# Redesigning a nanobody against a Gp6-like head-tail connector protein

The target, a Gp6-like head-tail connector protein from Intestinimonas: MKLSEILVSDVAEYVREEGDEPLLPHILDAARRYVLDYTGLSAEEADGHADLSIAALAVCADLYDRRTTAITGTIIAENPVVAQILGAHAVNLL

The starting nanobody, numbered sequentially along its chain: EVQLVESGGGLVQAGGSLRLSCVASGISLSHSIVAWYRQPPGNERDWVATIYKDMKLYADSVKGRFTVSRDNAKNTLYLQMNSLEPEDTATYYCWDARERIWGQGTLVTVSS

The predicted pose of the binder on its target:
Amino acid sequence: MKLSEILVSDVAEYVREEGDEPLLPHILDAARRYVLDYTGLSAEEADGHADLSIAALAVCADLYDRRTTAITGTIIAENPVVAQILGAHAVNLL
Amino acid sequence: EVQLVESGGGLVQAGGSLRLSCVASGISLSHSIVAWYRQPPGNERDWVATIYKDMKLYADSVKGRFTVSRDNAKNTLYLQMNSLEPEDTATYYCWDARERIWGQGTLVTVSS
């Protein structure tokens, strides 16, 4: 699954949301932006790495649990899967 | 409520094989991002493998030797470890990203 191909319904399934949570589309957008900003990849480049979709879903779950679109620095500290995947692709470290 | 319990660790000779199990309760692994990590003695916890649905990811150090898999009927995550080396000695943990929980760990010792 590519980062750009994640659906709101994929997020709903992963977080086990059974109703209509109006924040979910915004959570998905925030998670995609975070992944792109962290890695320094373009959207097209990121779609070449299916593991980035795993990181994005994990970010979505964190935002969903807090009912927010504001990403905090604790996401990396509390989620080693996110840290591992994003760290492997970071191109903006000079 | 949610628990992960690892088992299958032990003492094995270099070149040998072991299969680790992680049994989940309170959550279905079929829709979870789950991973194996390991902590060598006196060192930090290192990533080993991740599975989500049909996607499997491996650290370079274990690629080709270790296989992660899941049995949805038993709600169990597996790590098949082949061609074991002494540097594979560690406590192995499973991790669930949705609940952000660790199992208790199972010790693997690889002797030369």

All structures and binding effects described here are computed, not measured.

## Round 1: Y52P and A97N

Q: What happens with Y52P in the binder's CDR2 loop and A97N in CDR3?

A: The pair is predicted to bind far worse than the start. N97 adds hydrogen bonds to target Y14 and N79, but P52 touches only target I54, where tyrosine also covered Y14 and L57. Losing that broad ring may outweigh the new bonds. The start remains the running best.

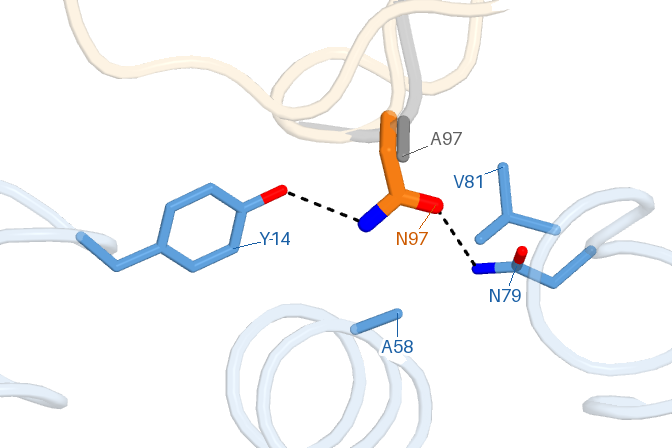
A97N beside target Y14, A58, N79 and V81, with the old side chain gray, the new one orange and the target's residues blue. Throughout, dashed lines are the polar contacts of just the one model drawn; the text follows the consensus of the predictions, so the two can differ.

## Round 2: A35S and R98E

Q: How do A35S in CDR1 and R98E in CDR3 fare?

A: They score far below the running best and are dropped. No reliable binding arrangement emerges. R98 had lain against target Y14, V15 and A61 and formed a salt bridge with D65, so reversing its charge is a plausible cause, though A35S could contribute.

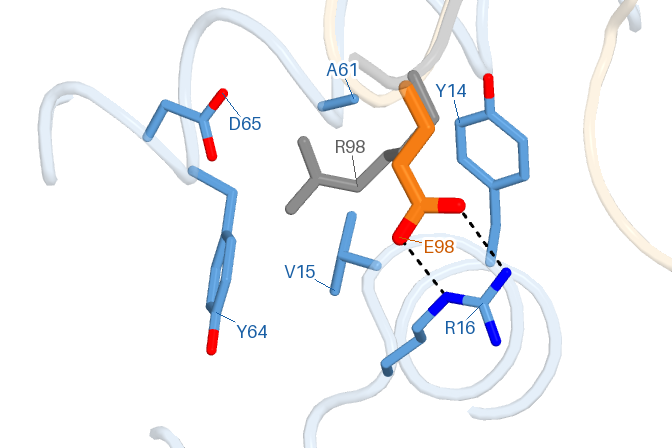
R98E with target Y14, V15, R16, A61 and D65.

## Round 3: A97V and R100V

Q: What about valine at both 97 and 100 in CDR3?

A: This is predicted to destabilize the complex and is not kept. V97 nestles against target V81, but V100 offers nothing in place of arginine's salt bridges to D62 and D65. Binder R98 also loses its backbone hydrogen bond to target Y14, hinting that the loop shifts.

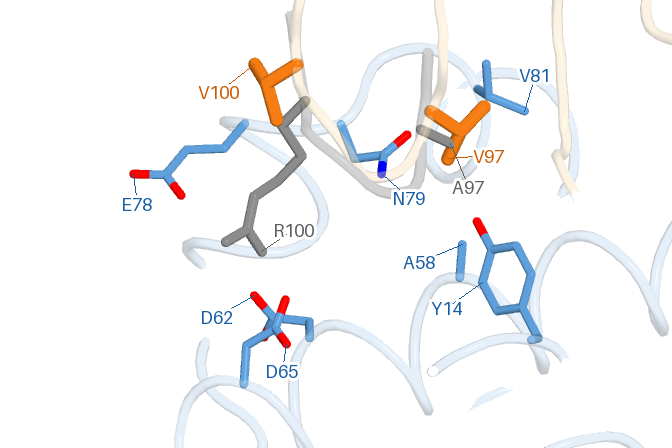
A97V and R100V with target Y14, D62, D65 and V81.

## Round 4: E99D and R100K

Q: What comes of the charge-preserving CDR3 replacements E99D and R100K?

A: The design is predicted to bind better and becomes the running best. The shorter D99 retains the salt bridge to target R16, while K100 pairs with D62 and E78 instead of D62 and D65. The charges may fit more comfortably, but neither replacement can be credited alone.

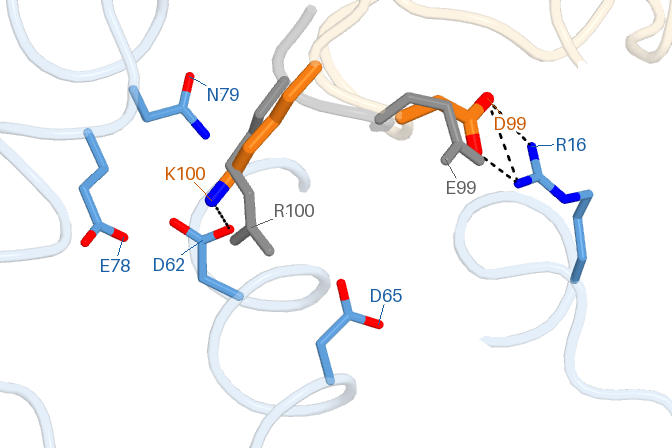
E99D and R100K with target R16, D62, D65 and E78.

## Round 5: S32V and Y52S

Q: Where do S32V in CDR1 and Y52S in CDR2 land?

A: They score below the running best and are discarded. V32 only grazes the target, much as serine did. S52 still meets target I54 but falls short of the target's L57. A new hydrogen bond from binder D54 to the target's M1 backbone apparently cannot compensate.

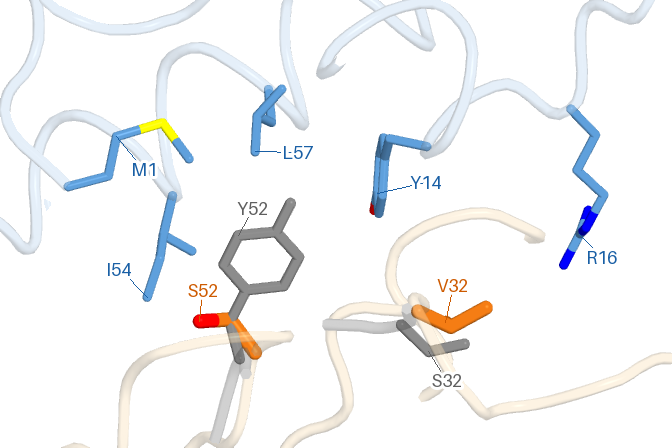
Y52S and S32V with target M1, Y14, I54 and L57.

## Round 6: I33V and Y52S

Q: And if Y52S comes with I33V in CDR1?

A: This version is predicted to bind worse, so the running best stands. V33 holds on to target Y14 and I54 but loses V81, and S52 again misses the target's L57. Shrinking both side chains probably leaves this hydrophobic patch less well covered.

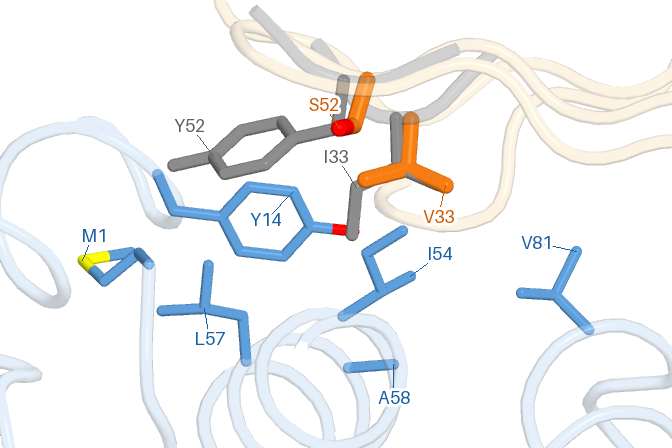
I33V and Y52S with target Y14, I54, L57 and V81.

## Round 7: S32R and L57K

Q: What do positive charges do at S32R in CDR1 and L57K in CDR2?

A: They are predicted to destabilize the complex and are left behind. R32 stays peripheral. The binder's L57 had rested on target D51 and I54, whereas lysine merely brushes D51 and forms no salt bridge. Binder R98 also loses hydrogen bonds to target Y14 and V15.

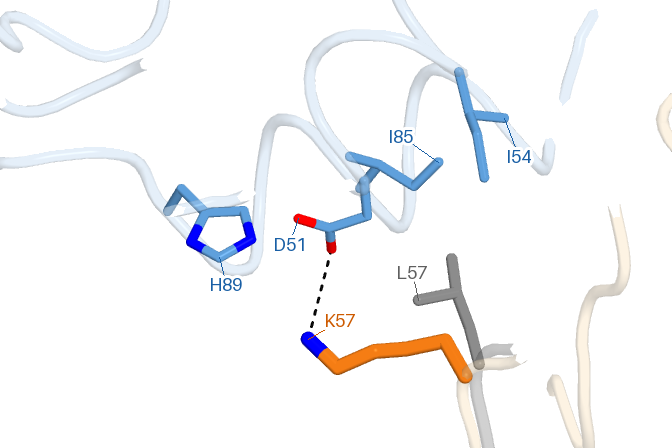
L57K with target D51, I54 and I85.

## Round 8: W95F and R98Y

Q: How does CDR3 take W95F and R98Y?

A: The variant scores below the running best and is set aside. F95 reaches target V81 as well as P80, and Y98 preserves much of arginine's packing. But a neutral tyrosine cannot form the salt bridge to target D65, which may be the deciding loss.

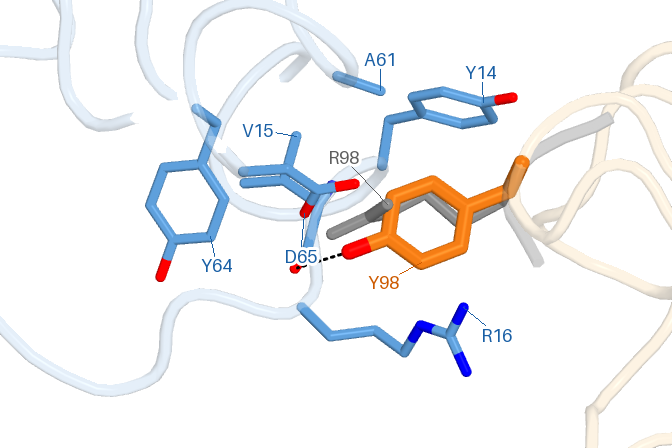
R98Y with target Y14, V15, R16, A61 and D65.

## Round 9: I27F, R98T and D99E

Q: What follows from I27F in CDR1 with R98T and D99E in CDR3?

A: Predicted binding is far worse, and none is kept. T98 hydrogen-bonds to target Y14 but gives up arginine's packing and its bridge to D65. E99 loses hold of target R16, and F27 finds no lasting partner. CDR3 seems to have lost much of its grip.

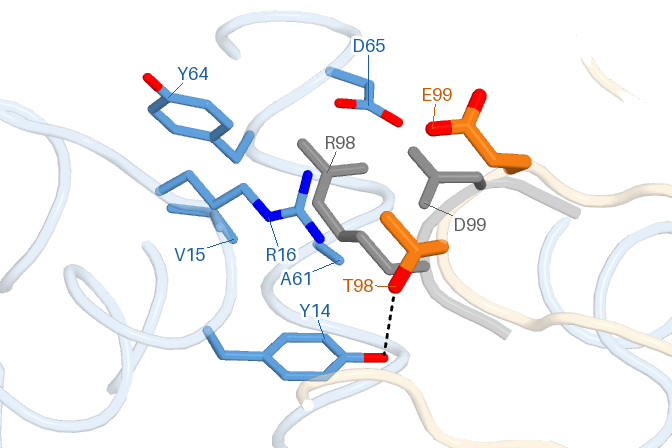
R98T and D99E with target Y14, V15, R16, A61 and D65.

## Round 10: H31K and M55E

Q: What is the effect of H31K in CDR1 and M55E in CDR2?

A: Together they score above the running best and take its place. K31 leans on target E13 without histidine's hydrogen bond, and E55 lies against A50 and I54 as methionine did. Lysine may suit the acidic E13, but the contacts do not really explain the gain.

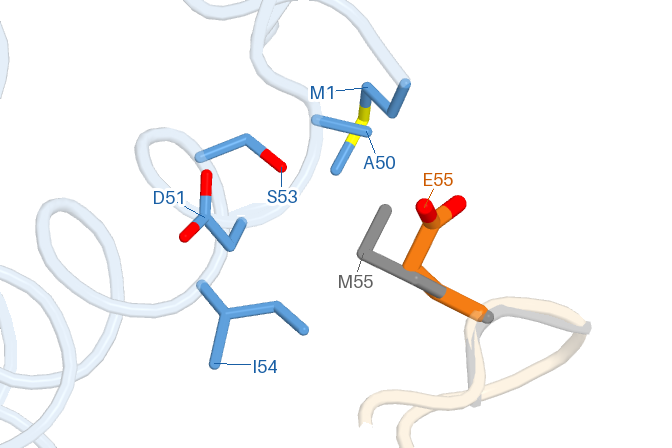
M55E with target A50, D51 and I54.

## Round 11: I27V, Y52F and A97Y

Q: How do I27V, Y52F and A97Y, one in each CDR, play out?

A: The trio is predicted to bind far worse and is dropped. V27 and F52 keep their predecessors' contacts, and Y97 still meets target V81. However, binder Y37 loses its hydrogen bonds to the target's P80 and V81 backbone, and binder W95 leaves P80. The bulky Y97 may wedge these surfaces apart.

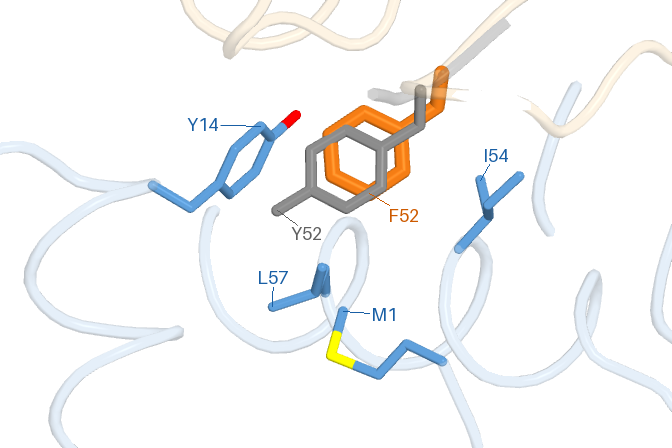
Y52F with target Y14, I54 and L57.

## Round 12: I33V and L57I

Q: What about I33V in CDR1 with L57I in CDR2?

A: The pair scores below the running best, which stays. V33 again loses target V81, while I57 keeps D51 and I85 but slips off I54. Both remain hydrophobic, suggesting that reach and shape matter here too.

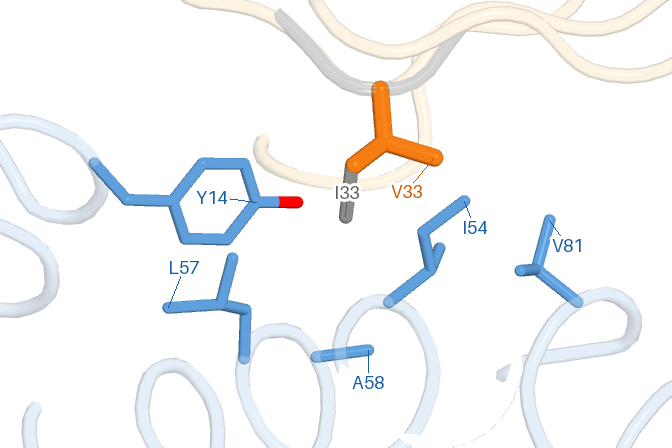
I33V with target Y14, I54 and V81.

## Round 13: K31R, L57Y and W95L

Q: Where do K31R in CDR1, L57Y in CDR2 and W95L in CDR3 leave things?

A: The design scores about level with the running best and is not adopted. R31 moves from target E13 to the like-charged R16, Y57 trades I54 and I85 for A50, and L95 still covers P80. New packing by binder Y52 and K100 may offset R98's lost contact with target Y14.

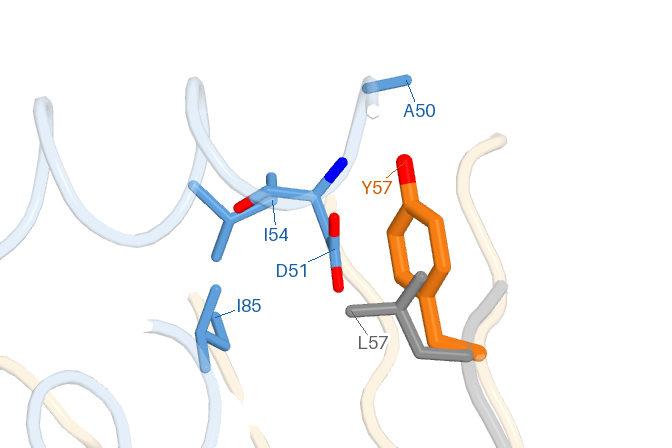
L57Y with target A50, D51, I54 and I85.

## Round 14: Y52A, K53L and R98N

Q: What happens with Y52A and K53L in CDR2 plus R98N in CDR3?

A: They score far below the running best and are discarded. The complex cannot be modelled with confidence. The replacements remove the ring covering target I54 and L57 and the positive charges paired with E13 and D65, so no single cause stands out.

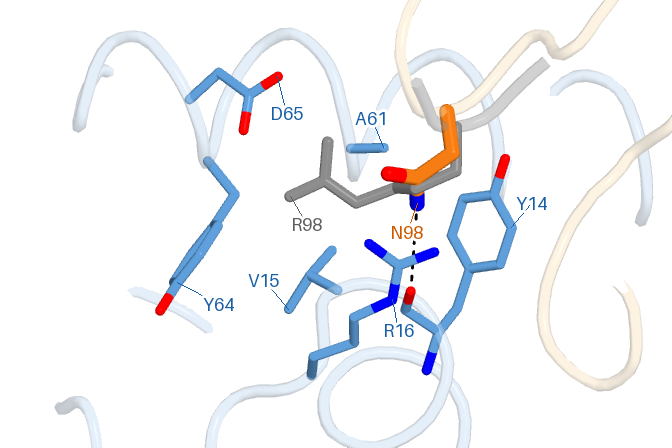
R98N with target Y14, V15, R16, A61 and D65.

## Round 15: V34L and D99E

Q: How do V34L in CDR1 and D99E in CDR3 compare?

A: They are predicted to bind worse and are not carried forward. Position 34 makes no lasting target contact either way, and E99 keeps the bridge to target R16. Binder L57 loses target I54, yet binder K31 gains a salt bridge to E13, so the contacts leave the decline unexplained.

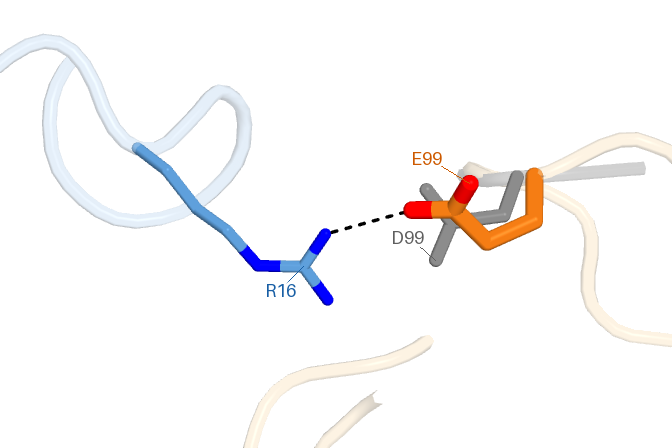
D99E with target R16.

## Round 16: E55I, W95Y and K100L

Q: What comes of E55I in CDR2 with W95Y and K100L in CDR3?

A: The combination is predicted to stabilize the complex and becomes the running best. I55 offers a nonpolar match for target A50 and I54. Y95 keeps P80 and adds V81 and a hydrogen bond to N79. L100 exchanges lysine's salt bridges for packing on N79. Closer fit around N79 may help, though no replacement is tested alone.

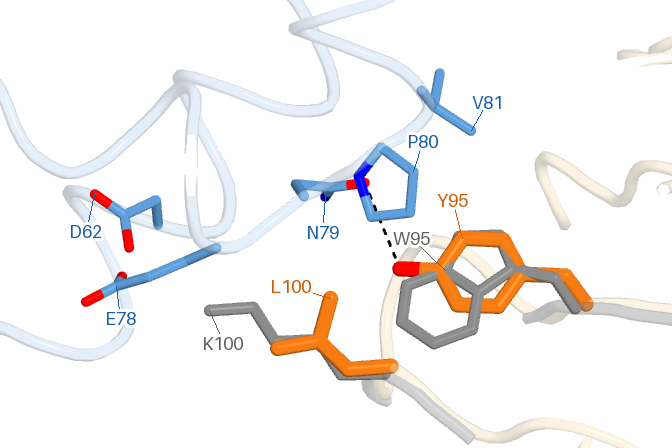
W95Y and K100L with target D62, E78, N79, P80 and V81.

## The final design

The best design overall carries H31K, M55I, W95Y, E99D and R100L. It scores far above the start, with a confidently predicted interface.

Its sequence: EVQLVESGGGLVQAGGSLRLSCVASGISLSKSIVAWYRQPPGNERDWVATIYKDIKLYADSVKGRFTVSRDNAKNTLYLQMNSLEPEDTATYYCYDARDLIWGQGTLVTVSS

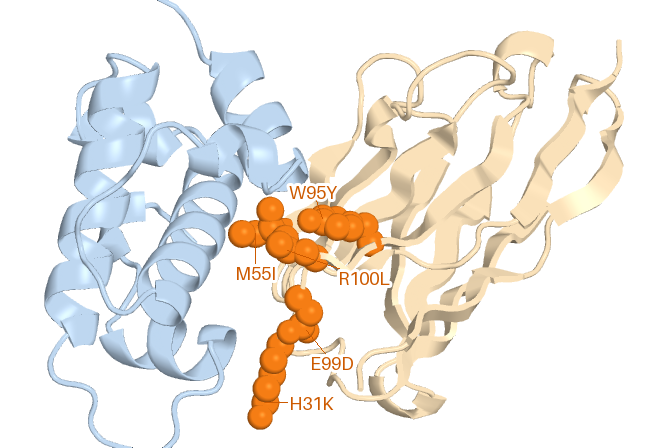
The final complex, with the target pale blue, the binder pale orange and side chains that differ from the start as orange spheres.

## What this target wants from a binder

The predictions favor hydrophobic cover over the target's Y14, A50, I54 and L57, supplied by binder I33, Y52, I55 and L57. Around target N79, P80 and V81, they favor the binder's Y37, Y95 and W102, with a small A97 beside them.

They also favor matched charges: binder R98 for target D65, D99 for R16 and K53 for E13. R98 both packs and hydrogen-bonds as well, and every design replacing it scores lower. Position 100 can do without a charge, since leucine there packs against target N79.

The predictions argue against shrinking binder positions 33 or 52, enlarging 97, or removing the arginine at 98. Because replacements always come in groups, each of these preferences remains an inference.